Biochemist: The target is a bacterial protein of the DUF892 family, with this sequence: MHDRHREHGPEKSAEAVSGIVKLRKMAEHWISHNEEHARAYRLWASRAREAGCEEPGEILEEIASEIAEQNERFMKIIHIIDSADRAD

The starting binder is a nanobody of 119 residues: QVQLVESGGGLVQAGGSLRLSCTASGRTSSLNTMAWFRQAPGKEREFLATVFFKRGSTYYMDSVKGRFTISRDKGKNTVYLQMDSLKPEDTAVYYCTATTVGGRIKTYWGQGTQVTVSS

Predicted complex (target, then binder):
Amino acid sequence: MHDRHREHGPEKSAEAVSGIVKLRKMAEHWISHNEEHARAYRLWASRAREAGCEEPGEILEEIASEIAEQNERFMKIIHIIDSADRAD
Amino acid sequence: QVQLVESGGGLVQAGGSLRLSCTASGRTSSLNTMAWFRQAPGKEREFLATVFFKRGSTYYMDSVKGRFTISRDKGKNTVYLQMDSLKPEDTAVYYCTATTVGGRIKTYWGQGTQVTVSS
């Protein structure tokens, strides 16, 4: 009578599953937009240095690096979502 | 397209060590991250660790932190997973992934390498 194979952790609701899928898509969107900005900043950093404007070039590269750090956090979100057996 | 080749799996006794490697080839100019996942028979896929290729920063799930070390060789588009103090519970197929962020974000999966930890 006691069938143990149906006793698992809590099932996610359809709304929760939809919200997780949407969050994953939003994180991809945010990464993509941030990458576009970072590429532009790096391009102009290179151009500034070629023109002898060293300090503006350094600042632009720093800004691009900060964007890369933010995108690392978004990628962590994606990897955690992609873990199908997360228990934490 | 990006192709991933994993290697270094095998049979090892509990308490032992293995080093997995994975090399990305093809269109890798926008390679952003490489990561390791695993899947044991009858279980769901589990994320383990990520390395970010530009900065070299890393992230670990608590289940493997302190026992597993992820690293990369940026010049070779290669990621490693050093696995120490292996337990029978670590028995699984280990998958490498790579994510590129040029234009569209795309994640590629390797075919996996078997790791078996015996008592």
């Amino acid at each position: 009578m006691h069938d143990r194979h149906r006793e698992h952790g809590p099932e996610k609701s359809a709304e929760a599953v939809s919200g997780i899928v949407k969050l994953r898509k939003m994180a991809e969107h945010w990464i993509s937009h941030n990458e576009e900005h970072a590429r532009a900043y790096r391009l102009w950093a290179s151009r500034a240095r070629e023109a002898g404007c060293e300090e503006p070039g350094e600042i632009l590269e720093e800004i691009a690096s900060e964007i890369a750090e933010q995108n690392e956090r978004f990628m962590k979100i994606i990897h955690i979502i992609d873990s199908a057996d997360r228990a934490d | 397209q990006v192709q991933l080749v994993e290697s270094g799996g095998g049979l090892v006794q509990a308490g032992g060590s293995l080093r997995l490697s994975c090399t990305a080839s093809g269109r890798t100019s926008s390679l952003n991250t490489m990561a390791w996942f695993r899947q044991a028979p009858g279980k769901e896929r589990e994320f383990l660790a990520t390395v970010f290729f530009k900065r070299g920063s890393t992230y670990y799930m608590d289940s493997v932190k302190g026992r597993f070390t992820i690293s990369r060789d940026k010049g070779k588009n290669t990621v490693y997973l050093q696995m120490d103090s292996l337990k029978p519970e670590d028995t699984a197929v280990y998958y490498c992934t790579a994510t590129t962020v040029g234009g569209r974000i795309k994640t590629y999966w390797g075919q996996g390498t078997q790791v078996t930890v015996s008592s």

What is the site like?

Structural biologist: It is mostly helical, drawing on target residues from Arg24 to Glu35 and from Ala68 to Asp85, and it mixes charged, polar and hydrophobic side chains. All structures here, and all verdicts on binding, are computed rather than measured. Each design is compared with the best so far, the template.

Biochemist: What does p.Arg55Trp+p.Val101Ile do to the nanobody?

Structural biologist: It is predicted to impair binding. The substitutions add hydrophobic bulk to two binding loops, CDR2 and CDR3. Neither this design nor the starting one can be placed reliably on the target, so contacts offer no explanation.

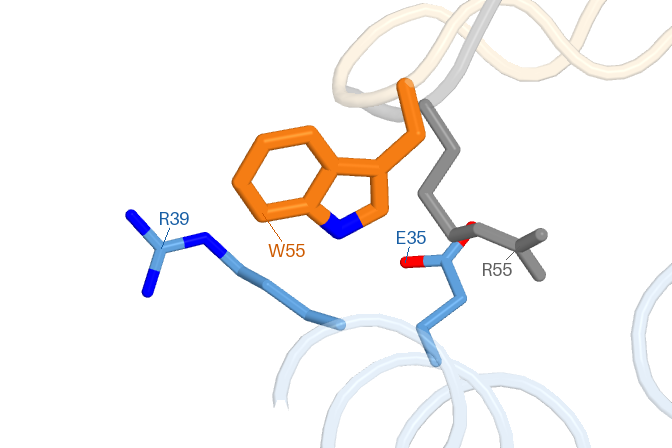
Here p.Arg55Trp appears near target Glu35 and Arg39, with the old binder laid onto the new pose, the old side chain gray, the new one orange and target residues blue. Only one of the repeated predictions is pictured each time, with dashes for its possible hydrogen bonds; the discussion ignores those that don't recur across predictions.

Biochemist: And p.Phe52His+p.Arg55Asn, both in CDR2?

Structural biologist: That comes out behind in the prediction. A hydrophobic ring turns polar and a positive charge goes, while the binder's placement remains uncertain.

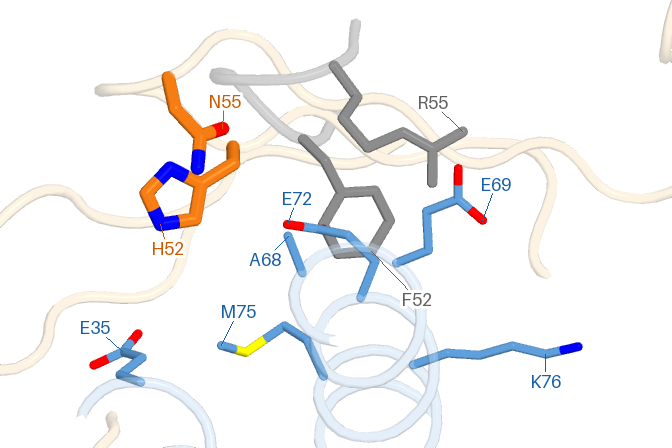
The pair p.Phe52His+p.Arg55Asn is shown with target Glu69, Glu72, Met75 and Lys76.

Biochemist: What about p.Arg55Val+p.Ser57Lys?

Structural biologist: It is computed to be unfavorable. In effect, the positive charge moves two places along CDR2, but there is no dependable pose to interpret.

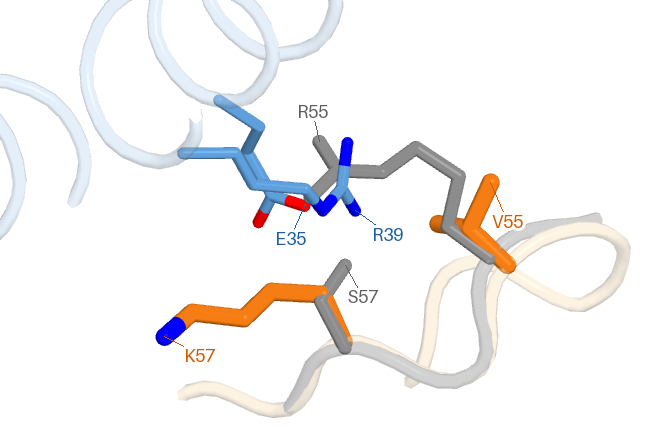
Target Glu35 and Arg39 accompany p.Arg55Val+p.Ser57Lys, with the old binder superposed on the new pose.

Biochemist: How does p.Tyr59Asp+p.Ile105Tyr fare?

Structural biologist: This design is predicted to bind worse. CDR2 trades a ring for an acid and CDR3 gains a ring, without a clear binding mode emerging.

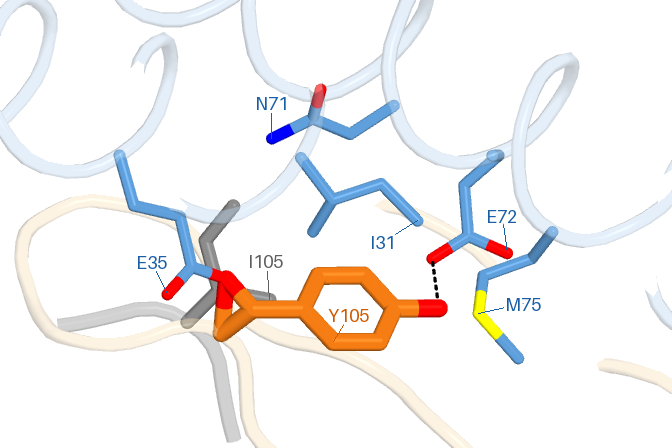
With the old binder overlaid on the new pose, p.Ile105Tyr is drawn with target Ile31, Glu35 and Met75.

Biochemist: And p.Thr99Leu+p.Ile105Leu?

Structural biologist: It also falls behind in the prediction. Two leucines in CDR3 leave the docking unresolved, and the starting sequence remains the template.

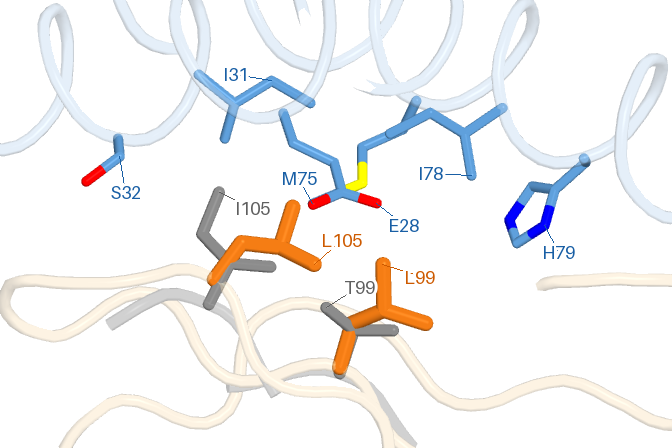
This view shows p.Thr99Leu+p.Ile105Leu with target Glu28, Ile31, Met75 and His79.

Biochemist: What happens with p.Arg55Ser+p.Tyr59Trp?

Structural biologist: It is predicted to improve binding, and a credible pose appears. In CDR2, Ser55 hydrogen-bonds to target Glu72, while Trp59 rests against target Lys76 and Ile80. A short hydroxyl suits a carboxylate, and the broad indole plausibly covers both the isoleucine and the lysine's hydrocarbon stem. Neither substitution can be credited alone, and both enter the template.

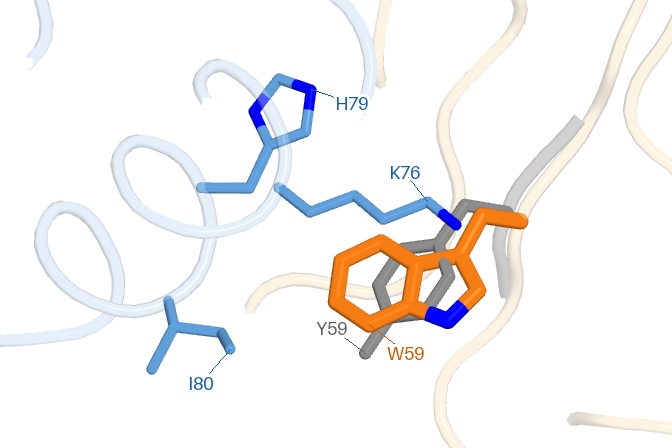
The substitution p.Tyr59Trp is shown with target Lys76, His79 and Ile80.

Biochemist: On that template, what does p.Val101His+p.Thr107Lys do?

Structural biologist: The modelled interface deteriorates. In the template's CDR3, Val101 lies against target Glu35, and Thr107 grazes target Arg24 and Asp82. Histidine and lysine might seem good partners for those acids, but the pose becomes unreliable.

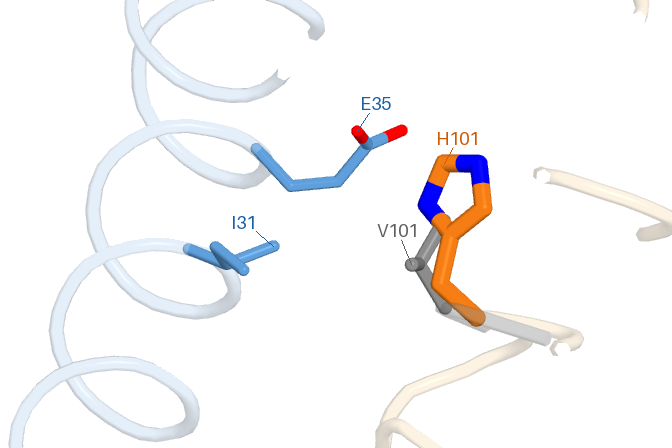
Target Ile31 and Glu35 are drawn around p.Val101His.

Biochemist: And p.Ser57Tyr+p.Trp59Gln?

Structural biologist: That is predicted to bind far worse, with no trustworthy placement. Binder Ser57 only brushes target Glu72, whereas Trp59 covers target Lys76 and Ile80. Losing the indole is a likely cost, though the bulky tyrosine may contribute.

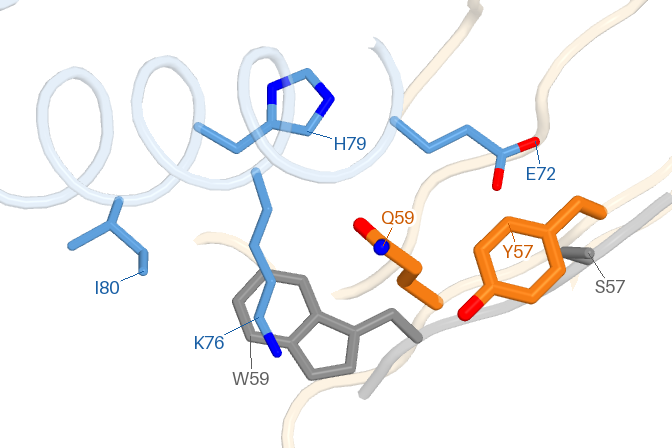
Here p.Ser57Tyr+p.Trp59Gln appears with target Glu72, Lys76, His79 and Ile80.

Biochemist: What of p.Phe52Tyr+p.Ser55His?

Structural biologist: It is computed to be strongly unfavorable. The template's Phe52 sits against target Glu72 and Met75, and its Ser55 bonds to that same glutamate. Both replacements are larger and might crowd this spot, although the new pose is too uncertain to show it.

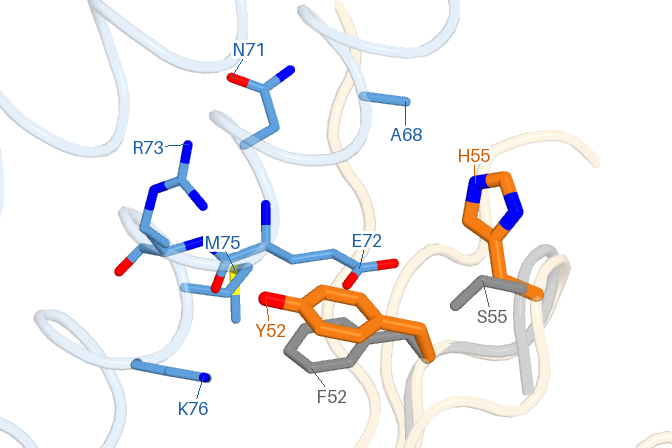
The variant p.Phe52Tyr+p.Ser55His is laid onto the template's pose, beside target Asn71, Glu72 and Met75.

Biochemist: How about p.Thr50Val+p.Ser55Gly?

Structural biologist: It comes out far behind in the prediction, without a settled pose. In the template's CDR2, Thr50 touches and hydrogen-bonds to target His79, and Ser55 bonds to target Glu72. Valine keeps threonine's shape, but both hydroxyls disappear, suggesting that one or both bonds matter. Glycine may also loosen the loop.

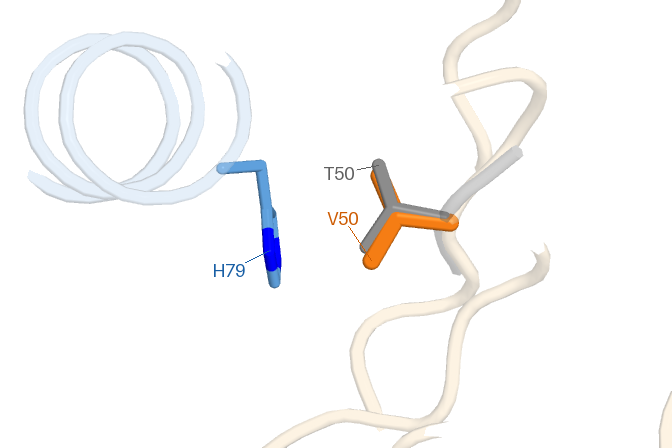
Target His79 is shown next to p.Thr50Val.

Biochemist: And p.Ala35Leu+p.Thr50Tyr?

Structural biologist: The pair is predicted to impair binding. Ala35, in CDR1, scarcely reaches target His79. Leu35 and Tyr50 both press against that histidine, but Thr50's hydrogen bond is gone and the binder shifts. Its Thr33 and Ile105 gain contacts with target His79 and Met75, respectively, while framework Phe37 and Arg45 lose target Asp82, and framework Phe47 loses His79. The added bulk may lever the framework away.

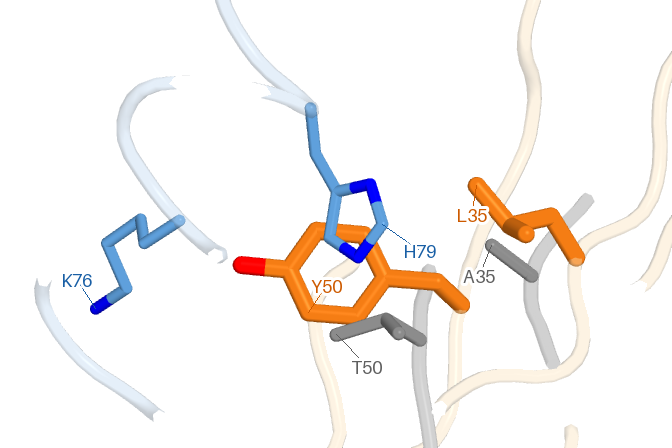
This view shows p.Ala35Leu+p.Thr50Tyr with target Lys76 and His79.

Biochemist: What does p.Asn32Val+p.Thr33Phe do in CDR1?

Structural biologist: The modelled interface deteriorates sharply, and the placement becomes doubtful. In the template, Asn32 skims target Glu35 and Met75, and Thr33 already fits against that methionine. A phenyl ring may be too large there, though the valine could share the blame.

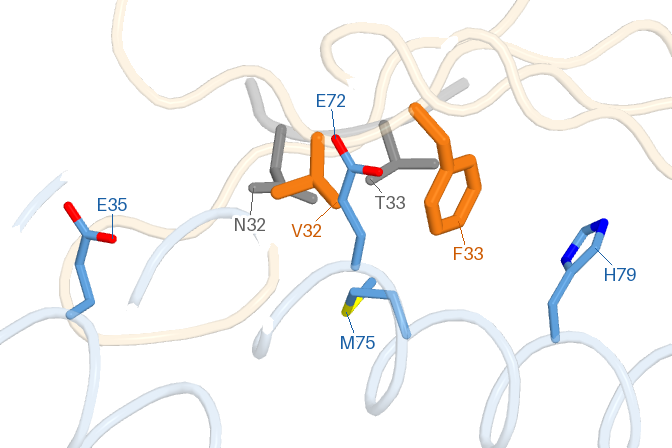
The pair p.Asn32Val+p.Thr33Phe appears with target Glu35, Glu72, Met75 and His79.

Biochemist: And p.Trp59Gln+p.Thr99Val?

Structural biologist: It is predicted to bind much worse, with no reliable pose. The substitutions alter binder Thr99, which contacts target Met75, and strip the indole from target Lys76 and Ile80. A second setback involving Gln59 points toward tryptophan's importance without isolating it.

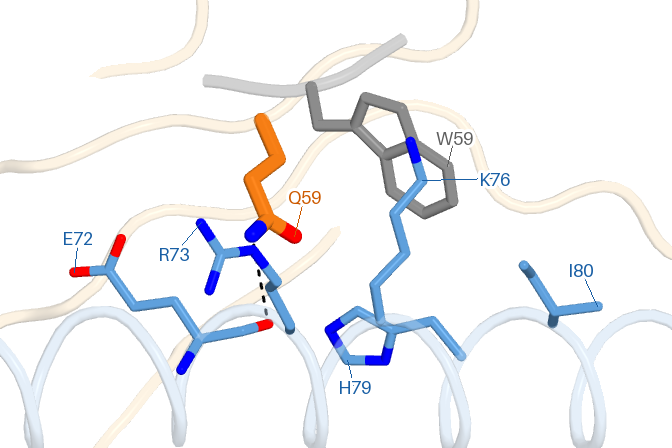
Target Lys76, His79 and Ile80 are among the residues drawn around p.Trp59Gln.

Biochemist: What about p.Val101Ile+p.Ile105Val?

Structural biologist: That comes out ahead in the prediction. Binder Ile101 keeps valine's contact with target Glu35 and also reaches target Ile31. The smaller Val105 still meets target Glu28 and Ile31, and the backbone of binder Gly103 gains a hydrogen bond to target Ser32. Redistributing aliphatic bulk seems to seat CDR3 better against the helix. Both substitutions carry forward.

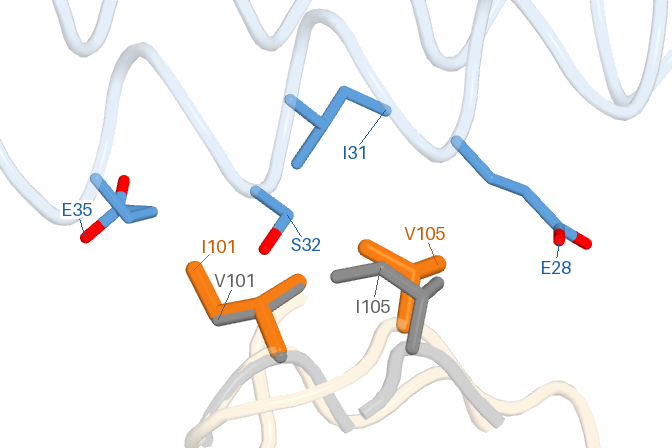
Here p.Val101Ile+p.Ile105Val is shown with target Glu28, Ile31, Ser32 and Glu35.

Biochemist: How does p.Ser57Arg+p.Trp59Tyr compare?

Structural biologist: It is computed to be highly unfavorable. Where binder Ser57 hardly meets target Glu72, Arg57 forms salt bridges with target Glu69 and Glu72. Tyr59, however, keeps target Lys76 and loses Ile80. The framework gains contacts with target His79 and Ser83, but binder Thr33 and Trp109 lose their packing with target Met75 and Asp82, and Thr107 loses a hydrogen bond to target Arg24. The losses apparently outweigh the gains.

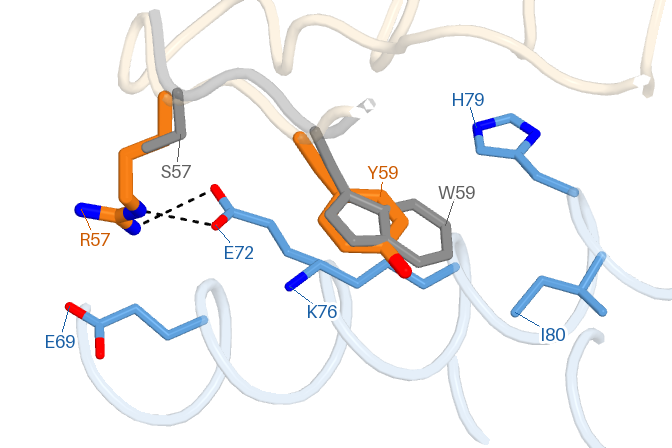
Target Glu69, Glu72, Lys76 and Ile80 are drawn with p.Ser57Arg+p.Trp59Tyr.

Biochemist: And p.Phe52Ile+p.Val105Ser?

Structural biologist: That is predicted to impair binding severely. It removes the binder's ring from target Glu72 and Met75, and its valine from target Glu28 and Ile31. No convincing pose remains, perhaps because nonpolar packing is reduced at two patches at once.

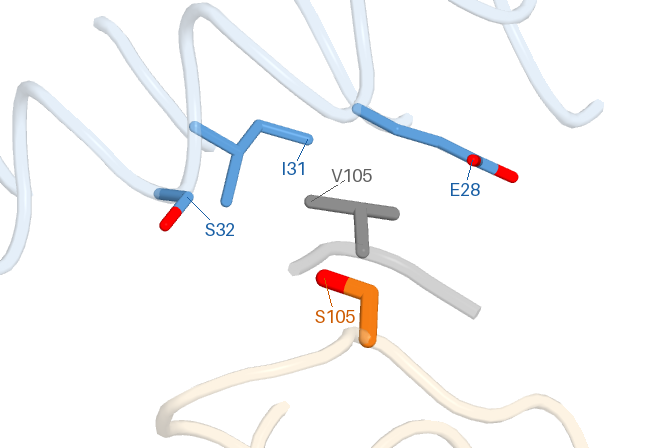
The substitution p.Val105Ser appears with target Glu28, Ile31 and Ser32.

Biochemist: What happens with p.Thr33Tyr+p.Ser55His?

Structural biologist: It lands far behind in the prediction. Binder Tyr33 contacts target Met75, as threonine does, but His55 only grazes target Ala68 and Glu72, losing serine's hydrogen bond. Binder Ser57 picks up a bond to Glu72 instead, so the contacts do not fully explain so large a drop.

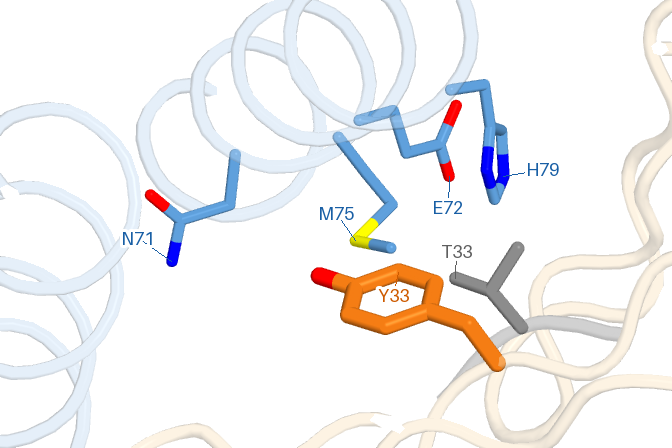
This view shows p.Thr33Tyr with target Asn71, Glu72, Met75 and His79.

Biochemist: And p.Asn32Phe+p.Ser57Arg?

Structural biologist: The modelled interface improves, and this becomes the template. Binder Asn32 merely brushes target Met75, whereas Phe32 spreads across target Asn71, Glu72 and Met75. Arg57 replaces serine's marginal contact, lying along target Glu69 and forming salt bridges with it and Glu72. The ring probably fills unused space, while the arginine complements an acidic patch. Their shares cannot be separated, but Arg57 evidently can belong to a favorable design, here with Trp59 retained.

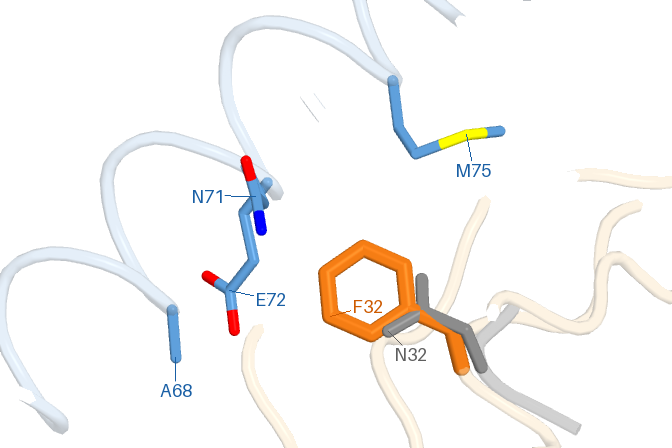
Target Ala68, Asn71, Glu72 and Met75 are shown around p.Asn32Phe.

Biochemist: What about p.Trp59Glu+p.Thr107Gln?

Structural biologist: It is predicted to bind far worse. Binder Gln107 turns a faint touch on target Arg24 into hydrogen bonds with Arg24 and Asp82, and binder Phe37 and the Val105 backbone gain contacts with target His79 and Ser32. Yet Glu59 loses target Ile80 and scarcely reaches Lys76, despite their opposite charges, and binder Thr50 loses its bond to His79. The new contacts seemingly cannot repay those losses.

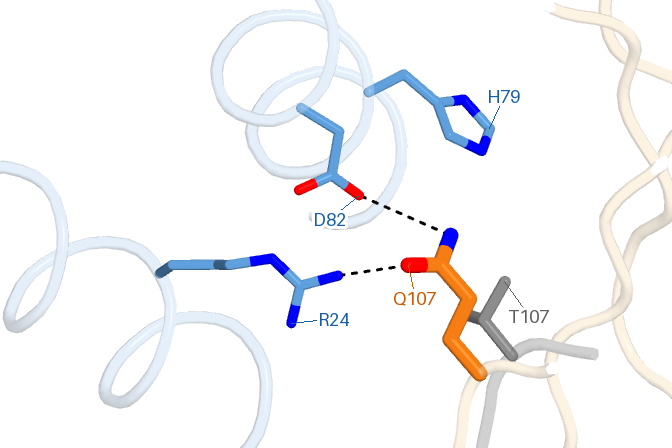
Here p.Thr107Gln is drawn with target Arg24, His79 and Asp82.

Biochemist: Which design is best overall?

Structural biologist: The one carrying p.Asn32Phe+p.Arg55Ser+p.Ser57Arg+p.Tyr59Trp+p.Val101Ile+p.Ile105Val. It is predicted to bind far better than the start, with moderate confidence in the modelled interface. Its sequence is: QVQLVESGGGLVQAGGSLRLSCTASGRTSSLFTMAWFRQAPGKEREFLATVFFKSGRTWYMDSVKGRFTISRDKGKNTVYLQMDSLKPEDTAVYYCTATTIGGRVKTYWGQGTQVTVSS

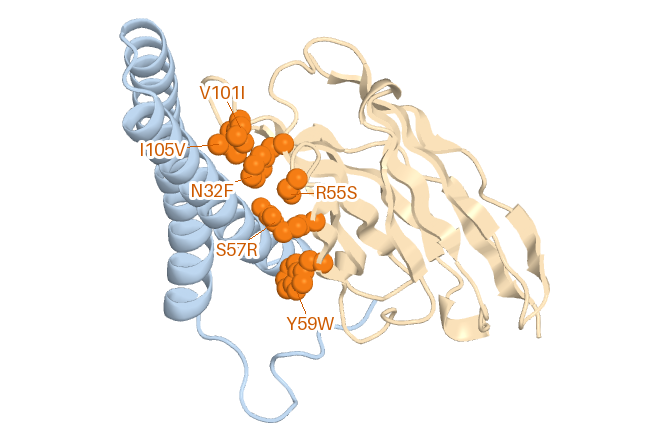
The whole final complex shows the target in pale blue and the binder in pale orange, with side chains that differ from the start as orange spheres.

Biochemist: So what does this target want from a binder?

Structural biologist: The predictions favor aromatic packing along the helix bearing target Met75, supported by well-placed polar groups. Binder Phe32 and Phe52 cover target Glu72 and Met75, with Thr33 and Thr99 also meeting the methionine, and binder Trp59 spans target Lys76 and Ile80. Small hydroxyl side chains at binder positions 50 and 55 bond to target His79 and Glu72, and Arg57 pairs with target Glu69 and Glu72.

In CDR3 they favor branched aliphatic residues, Ile101 and Val105, around target Ile31, with the loop's backbone bonding to target Ser32. The binder's framework contributes too, through Phe37, Arg45, Phe47 and Trp109 around target His79, Asp82 and Ser83.

Because the substitutions come in pairs, the warnings for single positions are inferences. The predictions disfavor designs that replace binder Trp59 or Phe52, remove the hydroxyls at 50 and 55, or put bulky residues at 33, 35 or 50. They also suggest that extra salt bridges or hydrogen bonds are a poor trade for the packing against target Ile80.